# Shaping a minibinder against a bacterial polymer-forming cytoskeletal protein

The binder covers two strand segments of this polymer-forming cytoskeletal protein and the loops beside them. This surface offers backbone groups for hydrogen bonding, hydrophobic side chains and charges of both signs.

Target sequence: MFGRRKKRKISKVDSLVGQNTQILGNVNFDGGLHVDGAIKGNVYATDQQSSVLTLSDRGTIEGEVRVPYVVLNGVVLGDVYANQHIELAPSARVEGNVYYGLIEMAVGAEVNGKLVRTAETEKLALALSHHSVVESEALPSTGVRPAATSLDG

Starting binder: SPSDRRFILDQTEDGKYLLILKDGDDERSKEADTLEELRDWAREQGFVELHVDGDSLTPRLVERQQ

A model of the two together, with the target as the first chain:
Amino acid sequence: MFGRRKKRKISKVDSLVGQNTQILGNVNFDGGLHVDGAIKGNVYATDQQSSVLTLSDRGTIEGEVRVPYVVLNGVVLGDVYANQHIELAPSARVEGNVYYGLIEMAVGAEVNGKLVRTAETEKLALALSHHSVVESEALPSTGVRPAATSLDG
Amino acid sequence: SPSDRRFILDQTEDGKYLLILKDGDDERSKEADTLEELRDWAREQGFVELHVDGDSLTPRLVERQQ
């Protein structure tokens, strides 16, 4: 068994959302996901090392995308976190921010938001993986809860 | 053609920014310590107009002499 590097050879689609398919809810996947249809929900890769999302020019995602390798030809309404590599084809459109390690963007692609480099994305991903314990209690005590007075202001 | 034009923004192992401008087989690149340098260089190439806001970048189409 040669499993130590096999995930780096993503050569084909492991999962497909066909053009007549609409998913309502979050999608978690591993390996390669190709989306021709619609997803109303967040798209998360389980394997943050080598998973690839390819969104075709017919595809739409309404939600957050968190996948290390992203190839967009279609539309994302939400933020995209691609800490390794994102490619935006001429037909691609993102309504939100793109957090990237390496970005390739064709003329014609649109990002209605900011392009923010990997350092923030990796920090965010790490915080998300165990933030429920650390960030809510220990770290942000710079001495003030501006009275999180969400009620009171 | 506009559909063949793209840019690639990467970081070198030294932590500098690398901008590659591609137009079909035409490829030009520049390393710089700041995005502002790359924005100015890209504008001089007449290829892609970049807007820099801190560490963020917003590309704009630039008509190339047409």

Binder Arg5, Phe7 and Leu9 form backbone hydrogen bonds with target Val107, Met105 and Ile103, respectively, while binder Leu57 pairs with target Leu115. Below, numbers above 66 belong to the target, and lower ones to the binder unless stated otherwise.

All structures and binding effects here are inferred by computation, not measured. Each design is made from and compared with the baseline, the best design so far.

## Both strand segments

Q: Arg5 lies against Val107, Phe7 rests on Met105, and Tyr17 hydrogen-bonds to Arg117. Does R5K+F7Y+Y17L weaken or strengthen association?

A: It weakens predicted association, so the baseline stays. No reliable bound arrangement emerges. Leucine cannot make the tyrosine's side-chain hydrogen bond, but any of the three mutations could be responsible.

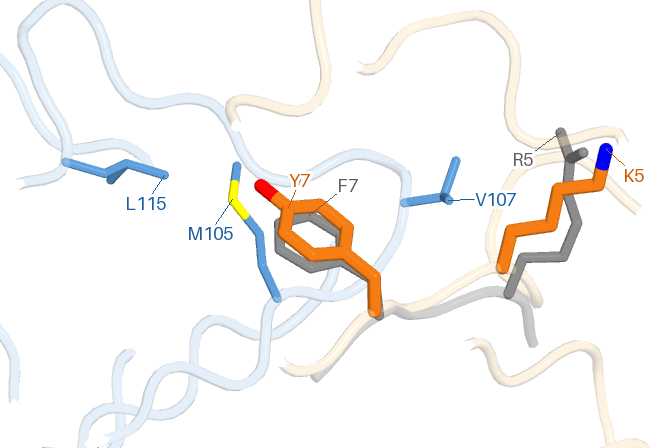
F7Y and R5K are overlaid on the baseline pose near Met105, Val107 and Leu115, with old side chains gray, new ones orange and target residues blue. Throughout, dashed lines are the polar contacts of just the one model drawn; a bond that most other predictions lack is treated as absent in the text.

Q: Asp53, in strand 4, forms a salt bridge with Lys114. Does D53P compromise binding?

A: Yes, predicted binding suffers, and the binder's placement becomes uncertain. Proline removes both the charge and a backbone hydrogen-bond donor, so it may disturb the strand as well as the bridge.

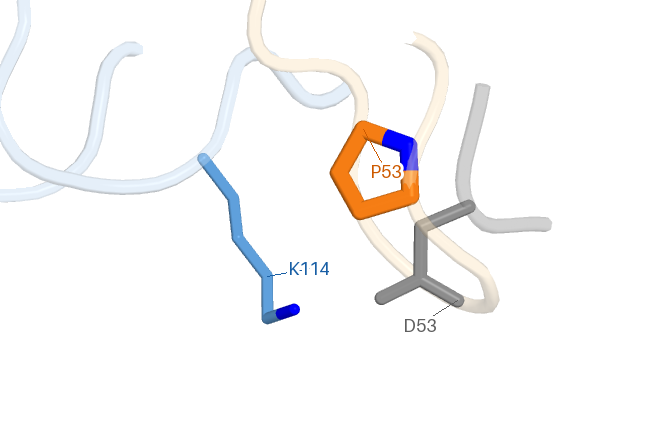
D53P is overlaid on the baseline pose beside Lys114.

Q: Ile8 contacts Leu102 and Glu104, loop residue Asp55 grazes Leu115 and Arg117, and Pro59 meets Met105. How does I8M+D55I+P59V affect affinity?

A: Predicted affinity decreases. Without a dependable model of the complex, the contacts cannot say which mutation matters.

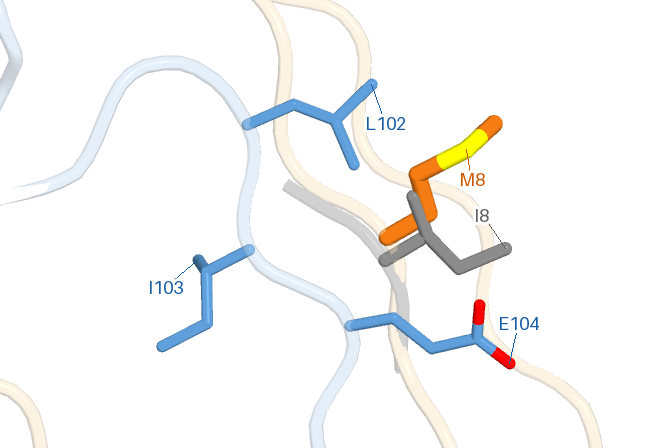
I8M is overlaid on the baseline pose near Leu102, Ile103 and Glu104.

Q: Arg5 contacts Val107, Ser56 leans on Lys114, and Glu63 has no steady partner. Is R5L+S56N+E63A likely to hurt the interaction?

A: Yes, it is expected to hurt, and no clear pose results. Two contacting side chains change together, so the cause is unresolved.

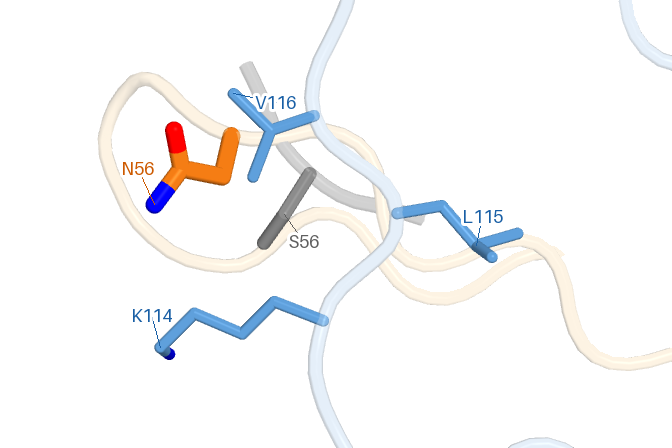
S56N is overlaid on the baseline pose near Lys114, Leu115 and Val116.

## Arg117 and the binder's first two strands

Q: Tyr17, in strand 2, lies against Arg117 and hydrogen-bonds to it. Does Y17D weaken or strengthen association?

A: It strengthens predicted association and joins the baseline. Asp17 forms a salt bridge with Arg117, suggesting that a compact negative group suits this arginine better than an aromatic ring does.

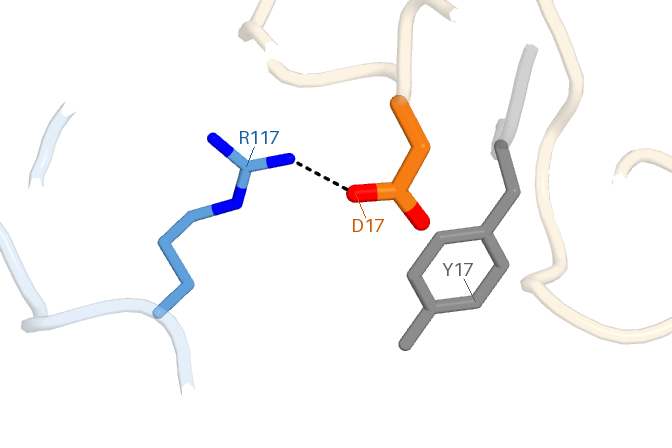
Y17D is shown beside Arg117.

Q: Arg5 contacts Val107, Leu9 nestles against Tyr100 and Ile103, and Asp17 pairs with Arg117. Does R5K+L9F+D17F compromise binding?

A: Yes, predicted binding falls sharply, with no trustworthy pose. Losing the salt bridge probably contributes, and phenylalanine may crowd position 9, though neither effect is isolated.

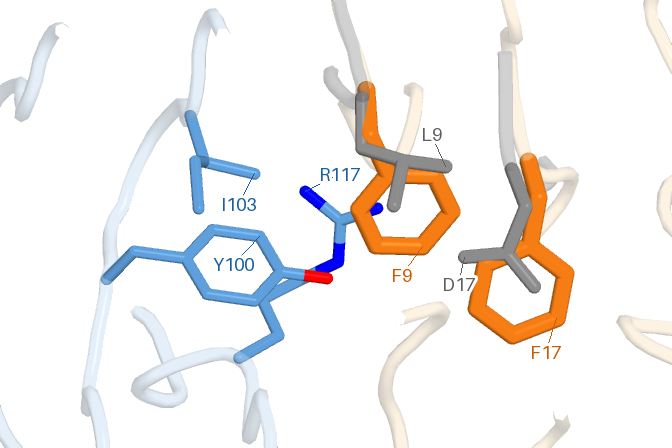
L9F and D17F are overlaid on the baseline pose near Tyr100, Ile103 and Arg117.

Q: Arg6 forms salt bridges with Glu87 and Glu104 and touches Ala106, while Ile20 makes no lasting target contact. What does R6W+I20E do to affinity?

A: Computed affinity drops greatly, and the docking is uncertain. Tryptophan cannot balance the target's glutamates, and a charge at position 20 might unsettle the binder's own fold.

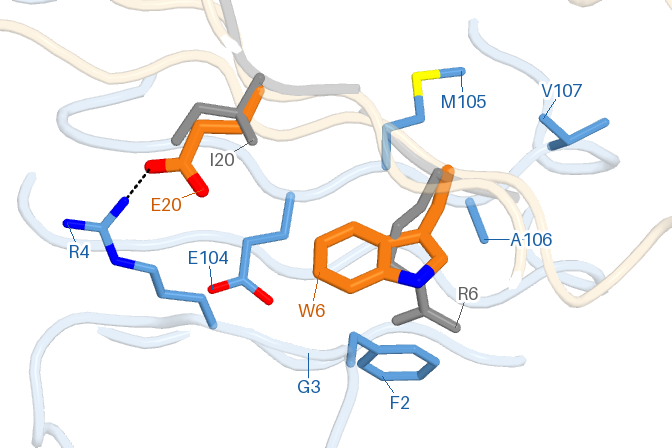
R6W and I20E are shown with target residues Phe2 to Arg4 and Glu104 to Val107.

Q: Asp10, in strand 1, sits against Leu102. Is D10H likely to hurt the interaction?

A: No, it is predicted to help and is carried forward. His10 also touches Leu102, so the contacts alone do not explain the gain. A largely neutral side chain may be a better neighbor for leucine.

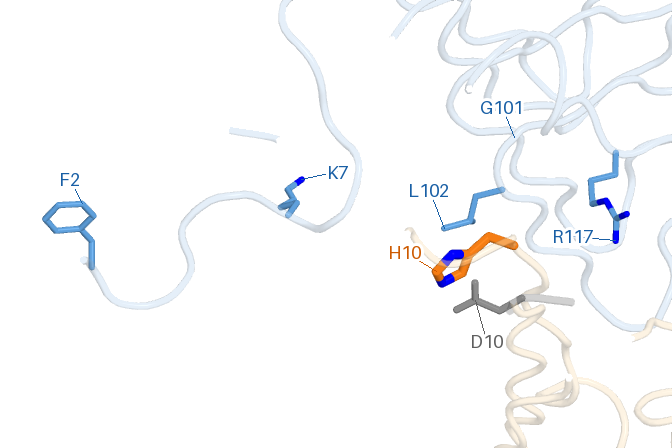
D10H is shown with target residues Phe2, Lys7, Gly101, Leu102 and Arg117.

## The hydrophobic patch and its rim

Q: His10 contacts Leu102, and Pro59, in strand 5, rests on Met105 and Leu115. Does H10Q+P59A weaken or strengthen association?

A: It strengthens modelled association, and both mutations enter the baseline. Gln10 keeps the Leu102 contact, while Ala59 only brushes its partners. Ser56 now reaches Val116, Thr58 reaches Lys114, and Leu61 reaches Ala106. Removing proline may let strand 5 settle closer, but neither mutation can take sole credit.

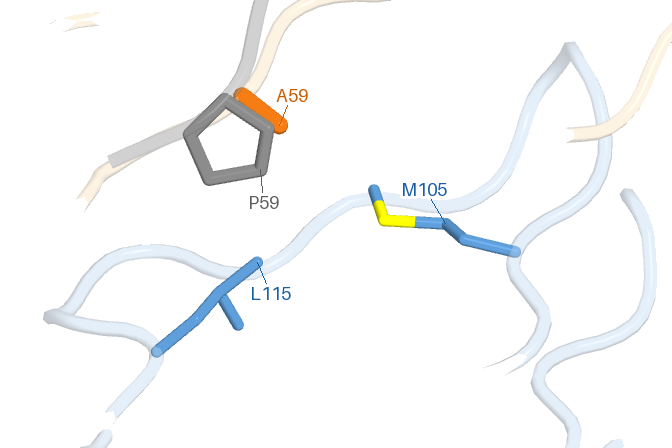
P59A is shown beside Met105 and Leu115.

Q: Arg5 lies against Val107, and Asp17 bridges to Arg117. Does R5L+D17W compromise binding?

A: Yes, the predicted loss is large, and no definite pose emerges. This fits a preference for aspartate at position 17, although R5L may share the blame.

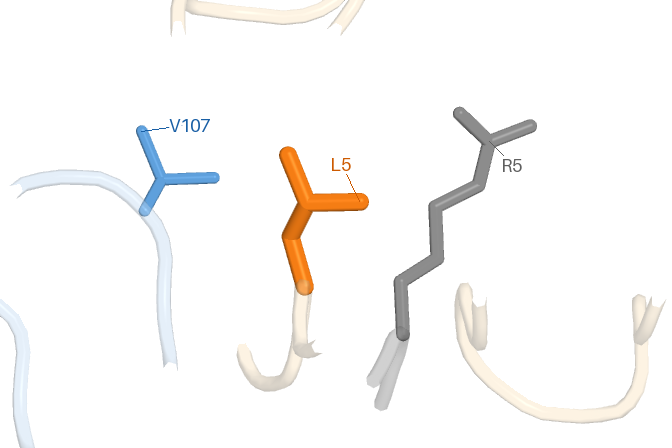
R5L is shown beside Val107.

Q: Phe7 contacts Met105, Gln11 skims Gly101, Arg117 and Ala119, and Ser56 touches Lys114 and Val116. How does F7M+Q11E+S56A affect affinity?

A: Predicted affinity increases, and all three mutations are kept. Met7 preserves the packing and backbone bond with Met105, and Ala56 retains only Lys114. Glu11 forms a salt bridge with Arg117 and a hydrogen bond to the backbone of Glu120, whose like charge lies close by.

Elsewhere, the Gly15 backbone bonds to Arg117, Leu9 gains packing against Ile103, and Asp53 gains packing against Lys114. Asp55 loses a salt bridge to Arg117, and Leu57 loses packing against Leu115. With so much shifting, no single contact accounts for the gain.

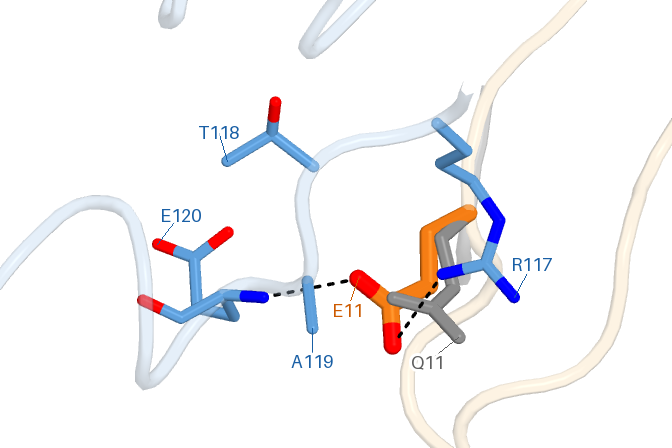
Q11E is shown with Arg117, Thr118, Ala119 and Glu120.

Q: Glu63, in a loop, just reaches Val107. Is E63P likely to hurt the interaction?

A: No, the predicted interaction stays about the same, and the baseline keeps Glu63. Pro63 settles against Val107 while Gly15 loses its bond to Arg117, changes that may be minor or may cancel.

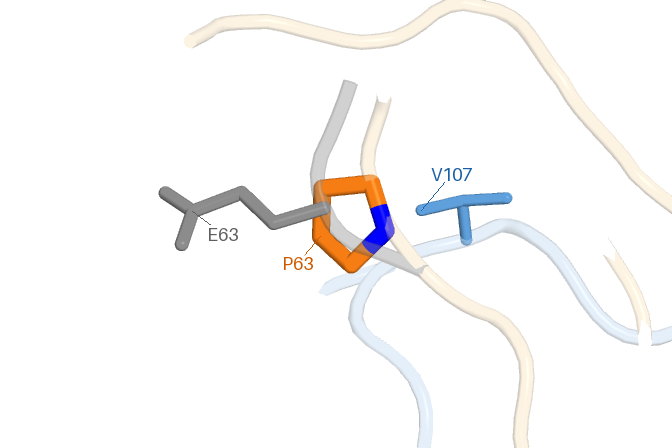
E63P is shown beside Val107.

Q: Arg6 engages Glu104 and Ala106, Leu9 contacts Tyr100 and Ile103, and Ala59 grazes Leu115. Does R6Y+L9V+A59L weaken or strengthen association?

A: It greatly weakens predicted association and leaves the pose unresolved. Lost charge at position 6, shorter reach at 9 and extra bulk at 59 are all plausible causes.

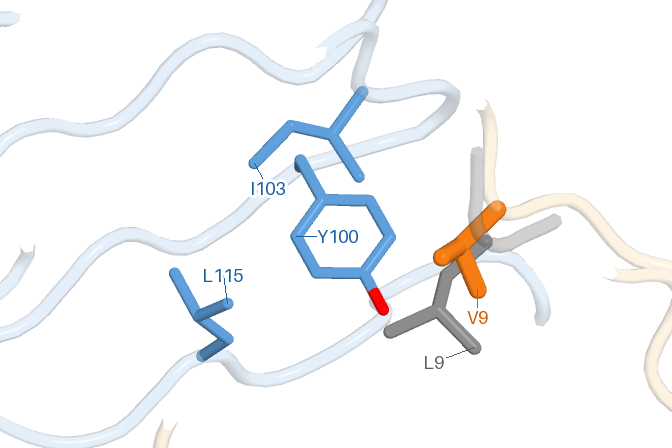
L9V is shown with Tyr100, Ile103 and Leu115.

## Along the strand from Lys114 to Arg117

Q: Gln10 touches Leu102, Glu11 bonds to the Glu120 backbone, and both Glu11 and Asp17 bridge to Arg117. Does Q10H+E11Q+D17Y compromise binding?

A: Yes, modelled binding is far worse, with no reliable placement. Each incoming residue appears in an earlier baseline, but together they remove both salt bridges to Arg117, a likely cost.

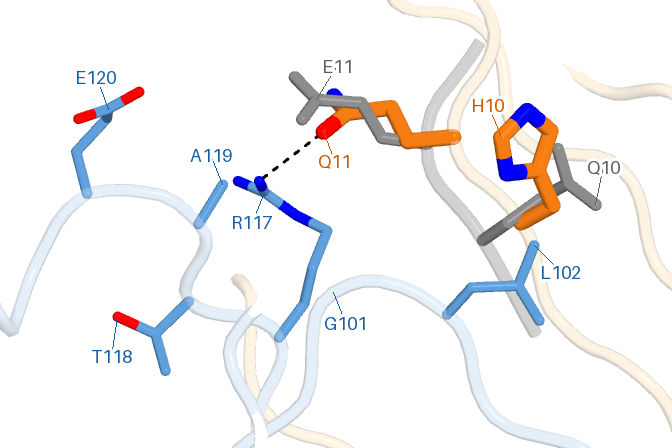
E11Q and Q10H are shown with Gly101, Leu102 and Arg117 to Glu120.

Q: Ala59 makes only glancing contact with Leu115. What does A59M do to affinity?

A: Predicted affinity decreases steeply. Met59 gains contact with Met105 and Leu115, but Asp53 loses its packing and salt bridge with Lys114, and Arg6 leaves Ala106. The longer side chain may wedge the surfaces apart, so more local contact need not mean a better interface.

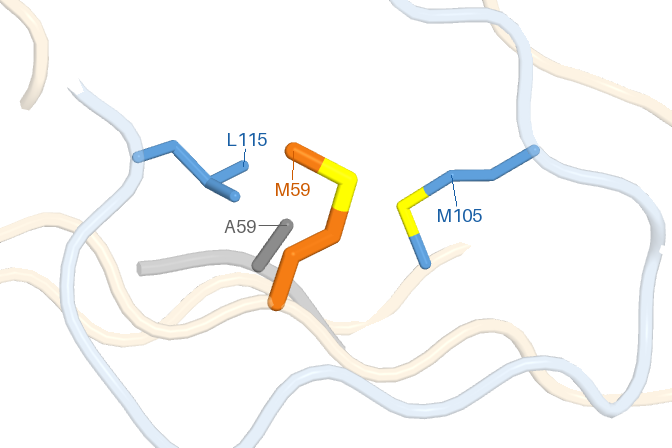
A59M is shown beside Met105 and Leu115.

Q: Ala56, in strand 5, rests against Lys114. Is A56L likely to hurt the interaction?

A: Yes, it is expected to hurt badly. Leu56 still touches Lys114, but the salt bridge from Asp53 disappears. The added bulk may keep the lysine from its partner.

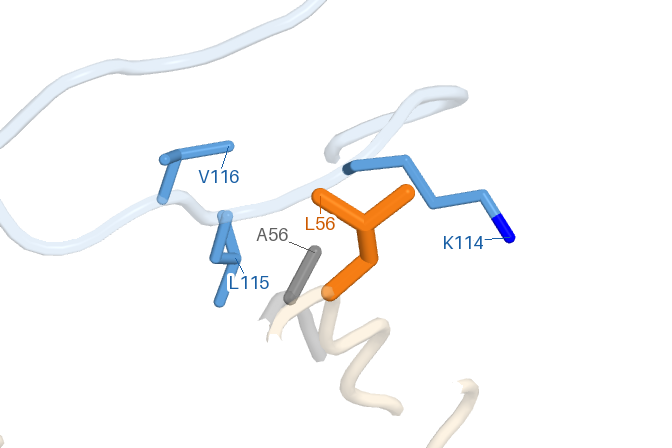
A56L is shown with Lys114, Leu115 and Val116.

Q: Glu11 bridges to Arg117 and bonds to the Glu120 backbone, near that residue's negative charge. Does E11Q weaken or strengthen association?

A: Neither, by prediction, so Glu11 stays. Gln11 still lies against Arg117, but the bridge, the Glu120 bond and the Gly15 bond to Arg117 are gone. Relief of repulsion from Glu120 may offset these losses. This suggests that the gain from F7M+Q11E+S56A owes little to the new charge.

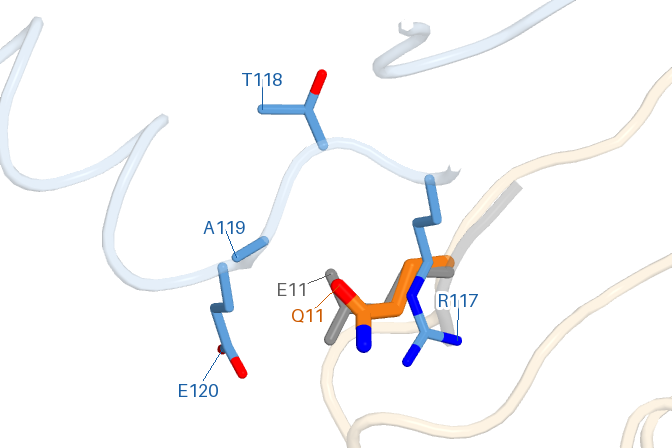
E11Q is shown with Arg117, Thr118, Ala119 and Glu120.

## The whole interface

The best design carries F7M+D10Q+Q11E+Y17D+S56A+P59A. It is predicted to bind far better than the start, through a confidently modelled interface.

Final binder: SPSDRRMILQETEDGKDLLILKDGDDERSKEADTLEELRDWAREQGFVELHVDGDALTARLVERQQ

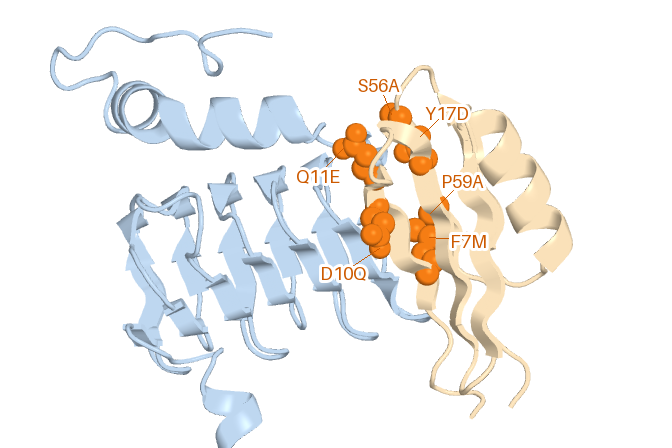
The final complex shows the target in pale blue, the binder in pale orange and side chains that differ from the start as orange spheres.

The predictions favor a binder that pairs its backbone with the target at positions 5, 7, 9 and 57. Hydrophobic Met7, Ile8, Leu9 and Leu61 cover the stretch from Tyr100 to Val107, and histidine or glutamine appears preferable to aspartate at position 10, beside Leu102.

They also favor opposite charges around this patch. Single mutations support Asp17 facing Arg117 and, less cleanly, Asp53 facing Lys114. The case for Arg6 facing Glu104 rests on combined mutations, and position 11 accepts either glutamate or glutamine.

In strand 5, they favor small side chains, with alanine at 56 and 59. They argue against aromatic residues at 17, proline at 53, and bulk at 56 or 59 that costs the salt bridge to Lys114.